User: The target is the bacterial chemotaxis protein CheY.

Target sequence: MTPSTILVIEDESAIQELISVNLQLAGHNQLVATSAEEALSLLNEARPDLILLDWQLPGMSGIEFARHVKNNLLTRNVPIIMLSARSDLQDKITGLEAGADDYICKPFSPRELITRIKTVLHRREQLSDACD

Starting minibinder: MEEERLRIRKEEILPLFKGDLAELEAMRDSSEGERREAYAEEVEEYRELLRGFRQKIRELEEKVRRERQ

Modelled complex:
């Protein structure tokens, strides 16, 4: 598998560590932000292949961040996976309507995280090939 | 700190990997034919992943030890 760069937006250190370990073991590179402002700054310098985005961030919420990304021509094609303890159907719909490509409920296992990442990245590759 | 990262890996993350492996083993054991073989392959892949994670824990242990000197 070709290594991908994944932007992780998460302010809780235990969850950051879980994600970091899984990405490292899967051979992915990561960019880490603890706030939406920091993440926007990183997006000005680099384009990740995927964004892992905590819904509940200090300041700008993950929902508003997702909308900013999807409204920007330079970043709107970057897939977003939303991370949240919010699990009811309406919250999942809200995240997907903001442009998230998938949704992971906390707590999540390493296998669930990596499987979702693989699925989203593979789906994007298939759509790119089909459009040719 | 690195010490807190090490604790999180050993006490919070490692059990999650072990839980995933146990679930995969249960899926293999409750399946037949091609499905059983697919789960068996996934079990072996996950065991290799777990070995890699244990190596990452060892590397962090060594880093913490060196930084205390």
């Amino acid at each position: 598998m070709t290594p991908s760069t994944i932007l992780v937006i998460e302010d809780e250190s235990a969850i950051q560590e879980l994600i970091s370990v899984n990405l490292q073991l899967a051979g992915h590179n990561q960019l880490v932000a603890t706030s939406a402002e920091e993440a926007l700054s990183l997006l000005n310098e680099a384009r990740p292949d995927l964004i892992l985005l905590d819904w509940q961030l200090p300041g700008m919420s993950g929902i508003e961040f997702a909308r900013h990304v999807k409204n920007n021509l330079l970043t709107r094609n970057v897939p977003i996976i939303m991370l949240s303890a919010r699990s009811d159907l309406q919250d999942k719909i809200t995240g997907l309507e903001a442009g998230a490509d998938d949704y992971i409920c906390k707590p999540f296992s390493p296998r669930e995280l990596i499987t979702r990442i693989k699925t989203v990245l593979h789906r994007r590759e298939q759509l790119s090939d089909a459009c040719d | 700190m690195e010490e807190e990262r090490l604790r999180i890996r050993k006490e919070e993350i490692l059990p999650l990997f072990k839980g995933d492996l146990a679930e995969l083993e249960a899926m293999r054991d409750s399946s037949e034919g091609e499905r059983r073989e697919a789960y068996a392959e996934e079990v072996e892949e996950y065991r290799e992943l777990l070995r890699g994670f244990r190596q990452k824990i060892r590397e962090l242990e060594e880093k913490v030890r060196r930084e205390r000197q």

Every structure and outcome here reflects a computed view of the interface, with nothing measured in a lab.

What does R to H at position 9 do to the binder's affinity for the target?

Advisor: It lowers the predicted affinity. R9, in the binder's first helix, lies against target E17 and V21 and forms a salt bridge with E17. The mutant has no reliably modelled binding position. Histidine is shorter and mostly neutral, so it probably cannot keep that charge pair. The starting design remains the reference, the best so far, on which each mutant is built.

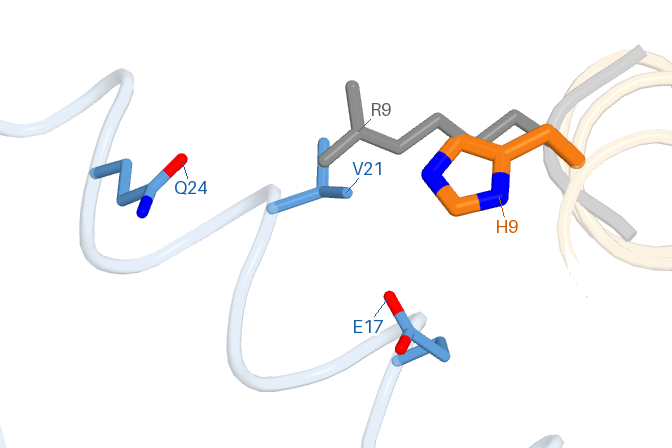
R to H at position 9 beside target E17, V21 and Q24, with the old side chain in gray, the new one in orange and target residues in blue. Here and below, any dashes link polar atoms that lie close in one sampled model; only those that persist from model to model count as bonds in the text.

User: Give me a call on I to Y at position 13: keep, cut, or indifferent?

Advisor: Cut; predicted binding worsens sharply. In the reference, I13 of the first helix rests on target E17 and L18, while the mutant cannot be placed with confidence. A plausible reading is that tyrosine's long ring and polar hydroxyl fit poorly in a space suited to a compact hydrocarbon.

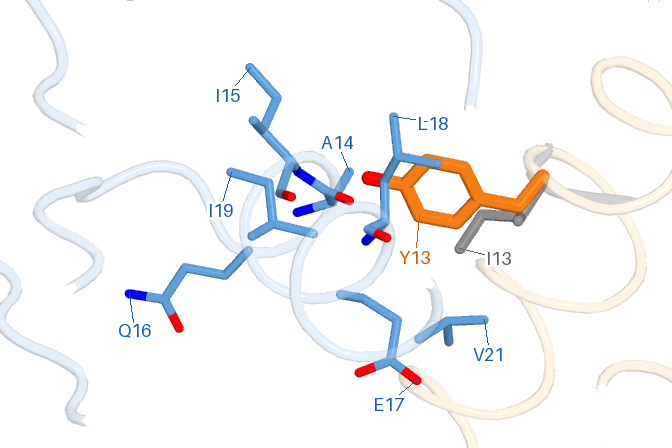
I to Y at position 13, overlaid on the reference pose, with nearby target residues including A14, E17, L18 and V21.

User: Does R to Y at position 5 hurt binding?

Advisor: Yes, it is predicted to hurt badly. Binder R5, one helical turn before R9, also touches target E17 and makes its own salt bridge to it. No trustworthy arrangement emerges for the mutant. Tyrosine gives up both the positive charge and the flexible reach that likely suit this acidic spot.

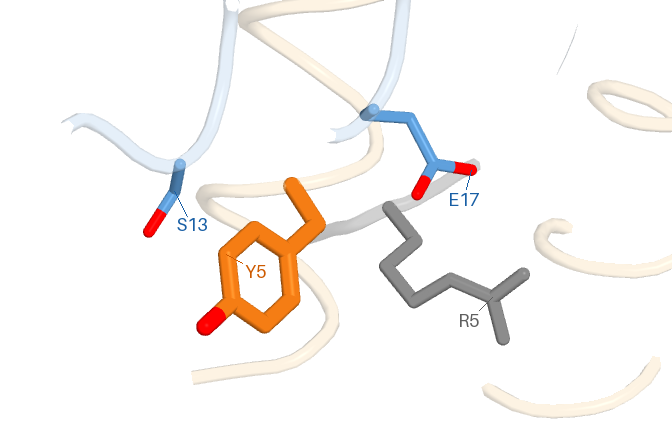
R to Y at position 5, with target S13 and E17.

User: How does W in place of R at position 9 affect affinity?

Advisor: Expected affinity falls a long way. The complex becomes too uncertain to show whether anything replaces arginine's contacts with target E17 and V21. Both rings tried here lack arginine's dependable charge, and tryptophan's extra bulk may explain why its penalty is larger than histidine's.

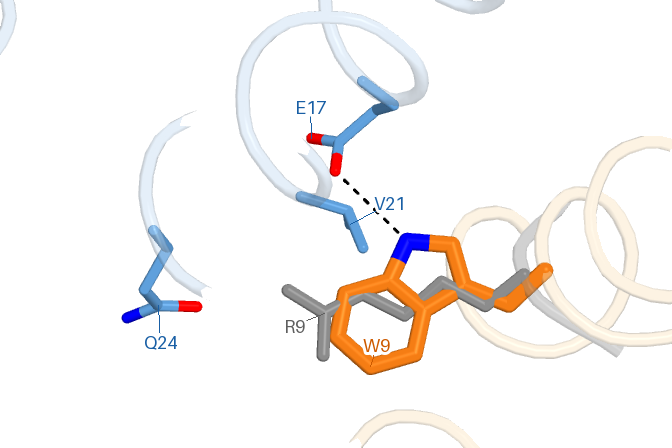
R to W at position 9, with target E17, V21 and Q24.

User: Keep, cut, or indifferent on L to Y at position 16?

Advisor: Cut; modelled binding is much worse. L16, in the binder's first helix, sits against target L18 and P110, a nonpolar surface well matched to leucine. The mutant's placement is unreliable, but tyrosine may crowd that surface or bury its hydroxyl without a partner.

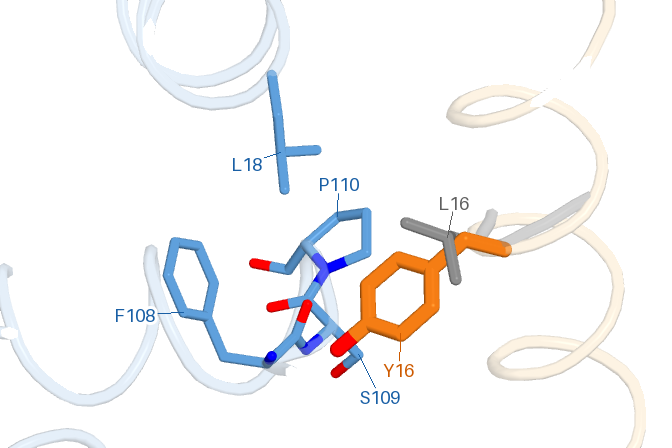
L to Y at position 16, overlaid on the reference pose, with target L18, F108, S109 and P110.

User: Is K to R at position 56 harmful to binding?

Advisor: Yes, predicted binding weakens, so the starting design is still the reference. K56, in the binder's second helix, leans on target Q24 and L25 without forming a salt bridge. Arginine preserves the charge, yet yields no convincing docked structure. Its broad, polar tip may be harder to accommodate against these uncharged residues.

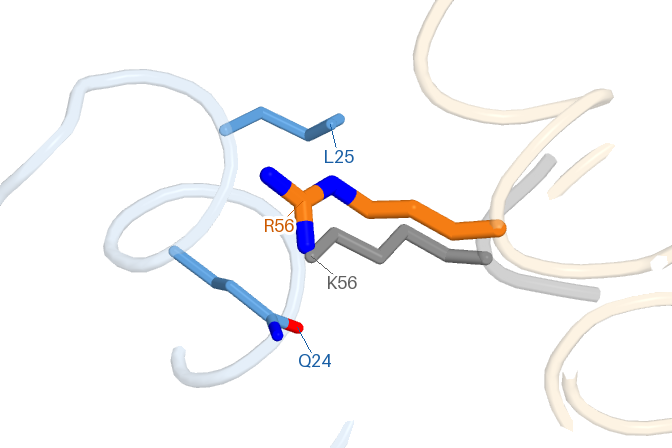
K to R at position 56, with target Q24 and L25.

User: What happens to affinity with E to N at position 2?

Advisor: Predicted affinity rises greatly, and this mutant becomes the reference. Position 2 is at the start of the binder's first helix, and neither glutamate nor asparagine makes a lasting contact with CheY, so the contacts do not explain the gain. Removing a negative charge could ease the approach to target E17, but that is speculation.

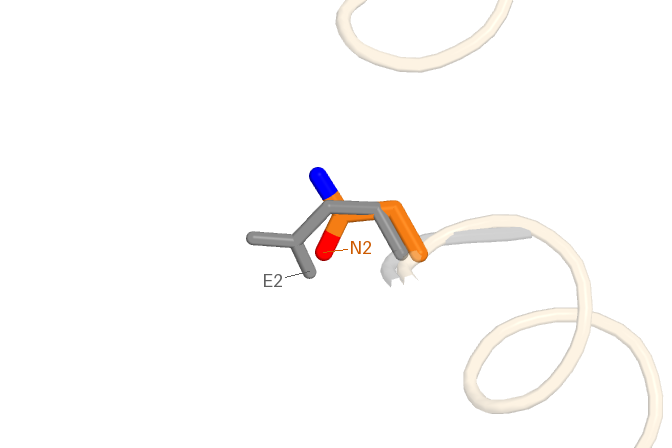
E to N at position 2, with no target residue near enough to be drawn.

User: What is your call on I to F at position 8: keep, cut, or indifferent?

Advisor: Cut; computed binding drops steeply. I8, in the binder's first helix, fits against target A14 and E17. With phenylalanine, it is unclear where the binder sits. Alanine's tiny side chain lets helices approach closely, and a rigid aromatic ring might wedge them apart.

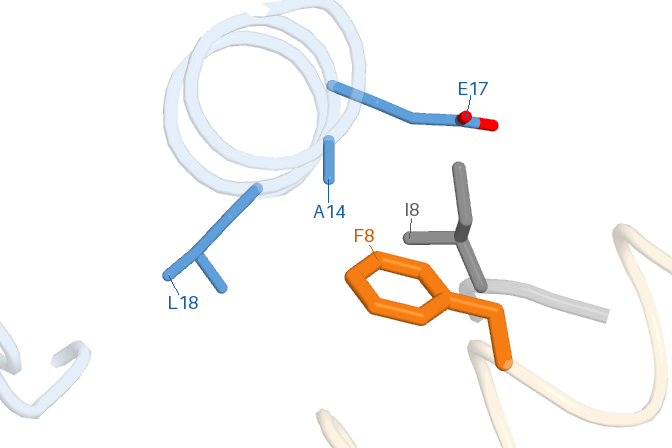
I to F at position 8, with target A14, E17 and L18.

User: Does binding suffer with R to K at position 5?

Advisor: Yes, it is expected to suffer. Binder K5 still touches target E17, but arginine's salt bridge is gone. Lysine is shorter and has fewer ways to hydrogen bond with a carboxylate. Together with the tyrosine mutant, this suggests that the position needs arginine's geometry as well as its charge.

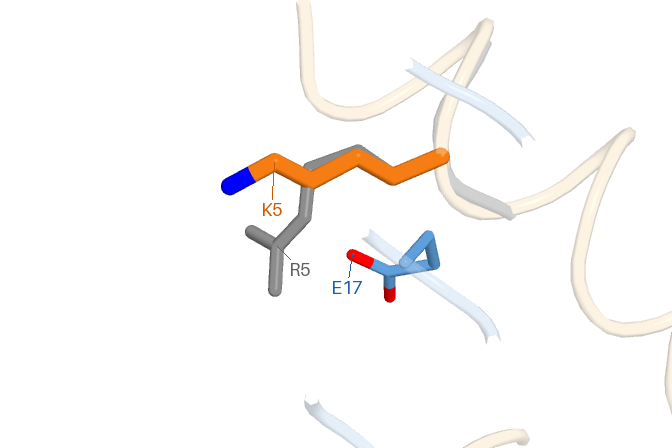
R to K at position 5, with target E17.

User: What does F to L at position 53 do to affinity?

Advisor: It raises the modelled affinity, and L53 joins N2 in the reference. F53, in the binder's second helix, presses on target V21 and L25, whereas leucine only grazes them. Binder F17 also loses its contact with target V21. Lost contacts do not account for an improvement, though the smaller side chain may let the helices settle with less strain.

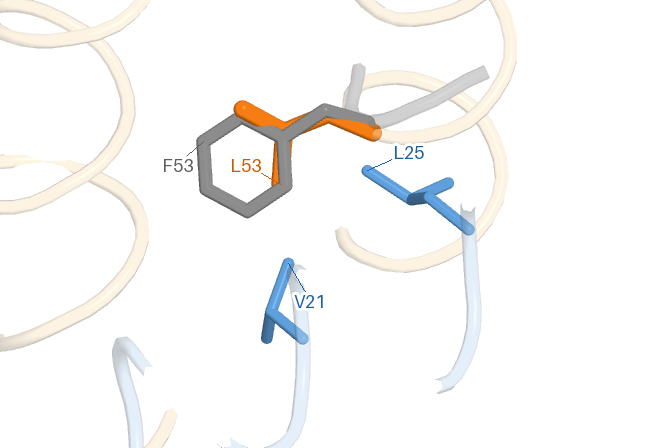
F to L at position 53, with target V21 and L25.

User: Give me a call on L to F at position 24: keep, cut, or indifferent?

Advisor: Cut; predicted binding is far poorer. Binder L24, late in the first helix, lies against R111 in a target helix. Aromatic rings can stack on arginine, but this mutant gives no dependable picture of the complex. Phenylalanine may be too large for a site where binder D20, E42 and Y46 also gather.

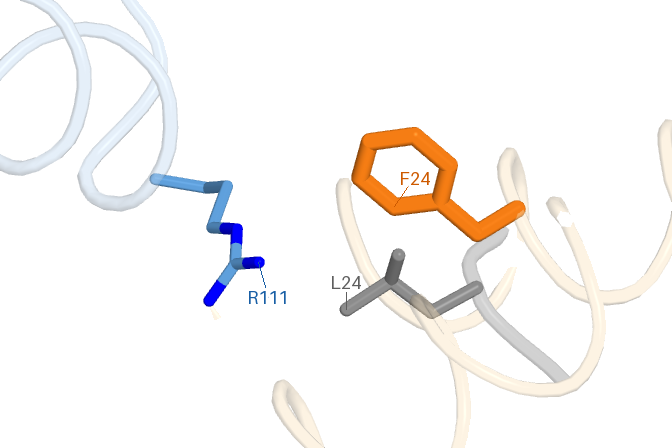
L to F at position 24, with target R111.

User: Does L to V at position 24 hurt binding?

Advisor: Yes, the prediction is weaker binding, with a smaller penalty than for phenylalanine. Valine still meets target R111, so no lost contact explains the result. It is shorter than leucine and branches next to the backbone, which could loosen the fit or make the helix less stable.

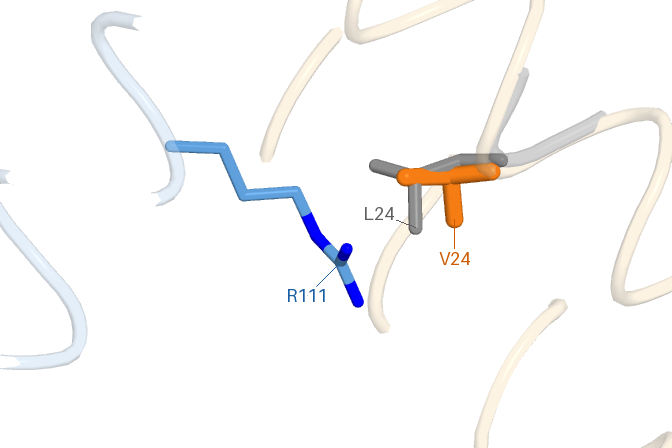
L to V at position 24, with target R111.

User: How does affinity respond to F to L at position 17?

Advisor: It is predicted to fall heavily. In the current reference, F17 of the first helix spans target L25 and P110, linking two stretches that are distant in sequence. The mutant has no well-defined place on CheY, perhaps because leucine cannot cover both. The same substitution helps at position 53, so its effect depends on the surroundings.

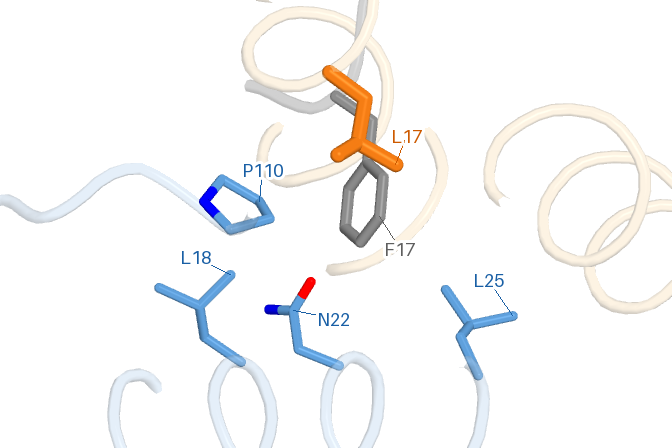
F to L at position 17, with target L18, N22, L25 and P110.

User: Keep, cut, or indifferent on K to M at position 56?

Advisor: Keep; predicted binding improves, and the reference now carries N2, L53 and M56. Methionine retains lysine's contacts with target Q24 and L25 and also reaches V21. Binder I13 gains a contact with that same valine, and F17 recovers its own. Since arginine fares worse than lysine here, a flexible, uncharged side chain seems the better match for this largely nonpolar patch.

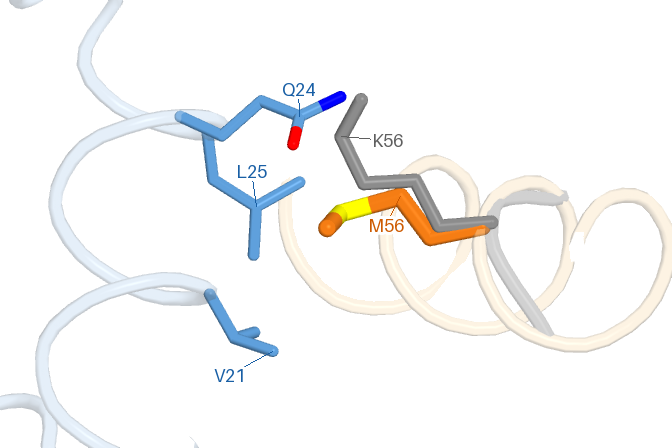
K to M at position 56, with target V21, Q24 and L25.

User: Is binding harmed by M to E at position 27?

Advisor: No, computed binding is essentially unchanged, and the reference keeps M27. This methionine, near the end of the binder's first helix, only brushes target R111, and glutamate makes no consistent contact with the target. An acid could in principle pair with arginine, but this position appears too peripheral for that.

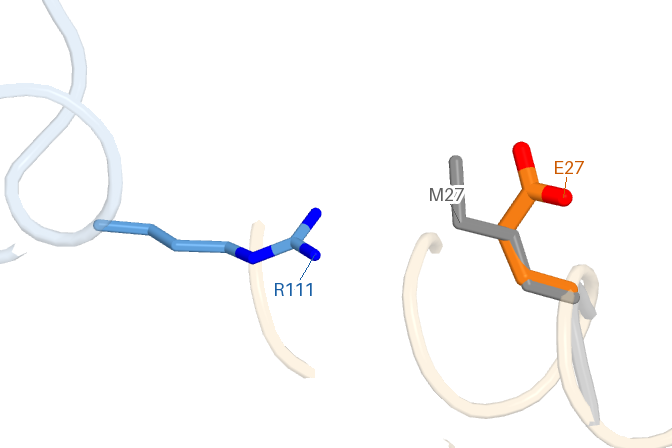
M to E at position 27, with target R111.

User: What does Y to M at position 46 do to affinity?

Advisor: Nothing meaningful; predicted affinity holds steady, and Y46 stays in the reference. From the binder's second helix, tyrosine rests against target R111 and hydrogen bonds to its backbone. Methionine keeps the packing and loses the bond, which suggests that the bond adds little overall or that methionine's fit makes up for it.

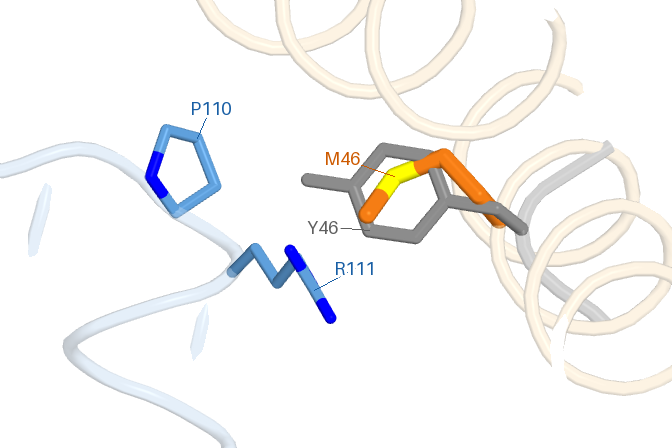
Y to M at position 46, with target P110 and R111.

User: What is your call on L to P at position 24: keep, cut, or indifferent?

Advisor: Cut; modelled binding worsens. Proline scarcely reaches target R111, where leucine sits firmly. Other contacts shift too: binder F17 meets target N22, binder E23 forms a salt bridge with R111, and binder Y46 moves its hydrogen bond from the backbone of R111 to the side chain. These gains apparently fail to offset the lost packing and proline's tendency to disrupt a helix.

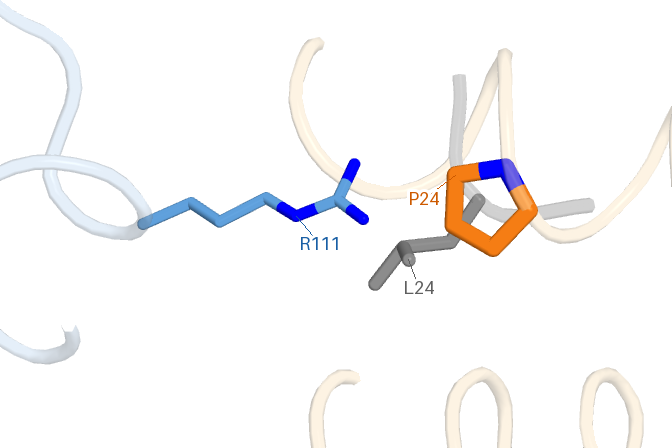
L to P at position 24, with target R111.

User: Which design comes out best, and what does CheY want from a binder?

Advisor: The best combines E to N at position 2, F to L at position 53 and K to M at position 56. It is predicted to bind far better than the start, with a confidently modelled interface.

Final sequence: MNEERLRIRKEEILPLFKGDLAELEAMRDSSEGERREAYAEEVEEYRELLRGLRQMIRELEEKVRRERQ

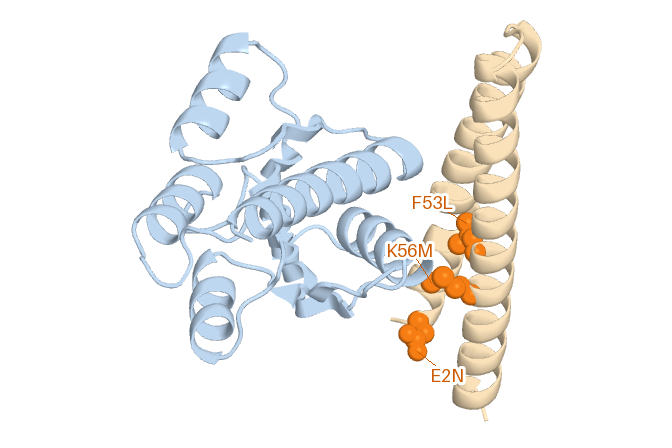
The whole final complex, with CheY in pale blue, the binder in pale orange and the side chains that differ from the start as orange spheres.

The predictions favor arginines at binder positions 5 and 9, both paired with target E17. Alongside them they favor closely sized nonpolar side chains: I8 against target A14 and E17, I13 against E17, L18 and V21, L16 against L18 and P110, and the larger F17 across V21, L25 and P110. On the binder's second helix, leucine is preferred to phenylalanine at 53, and methionine to lysine or arginine at 56.

Around target R111, leucine is the best of the residues tried at binder position 24, while 46 accepts tyrosine or methionine and 27 accepts methionine or glutamate. Binder D20 hydrogen bonds to target S109 and the R111 backbone, and binder E42 forms a salt bridge with R111, though no mutant tests either. Away from the interface, asparagine is strongly favored over glutamate at position 2, for unclear reasons.

The predictions argue against replacing binder R5 or R9, even with lysine at 5, against aromatic rings at 8, 13, 16 or 24, against shrinking F17 to leucine, and against valine or proline at 24.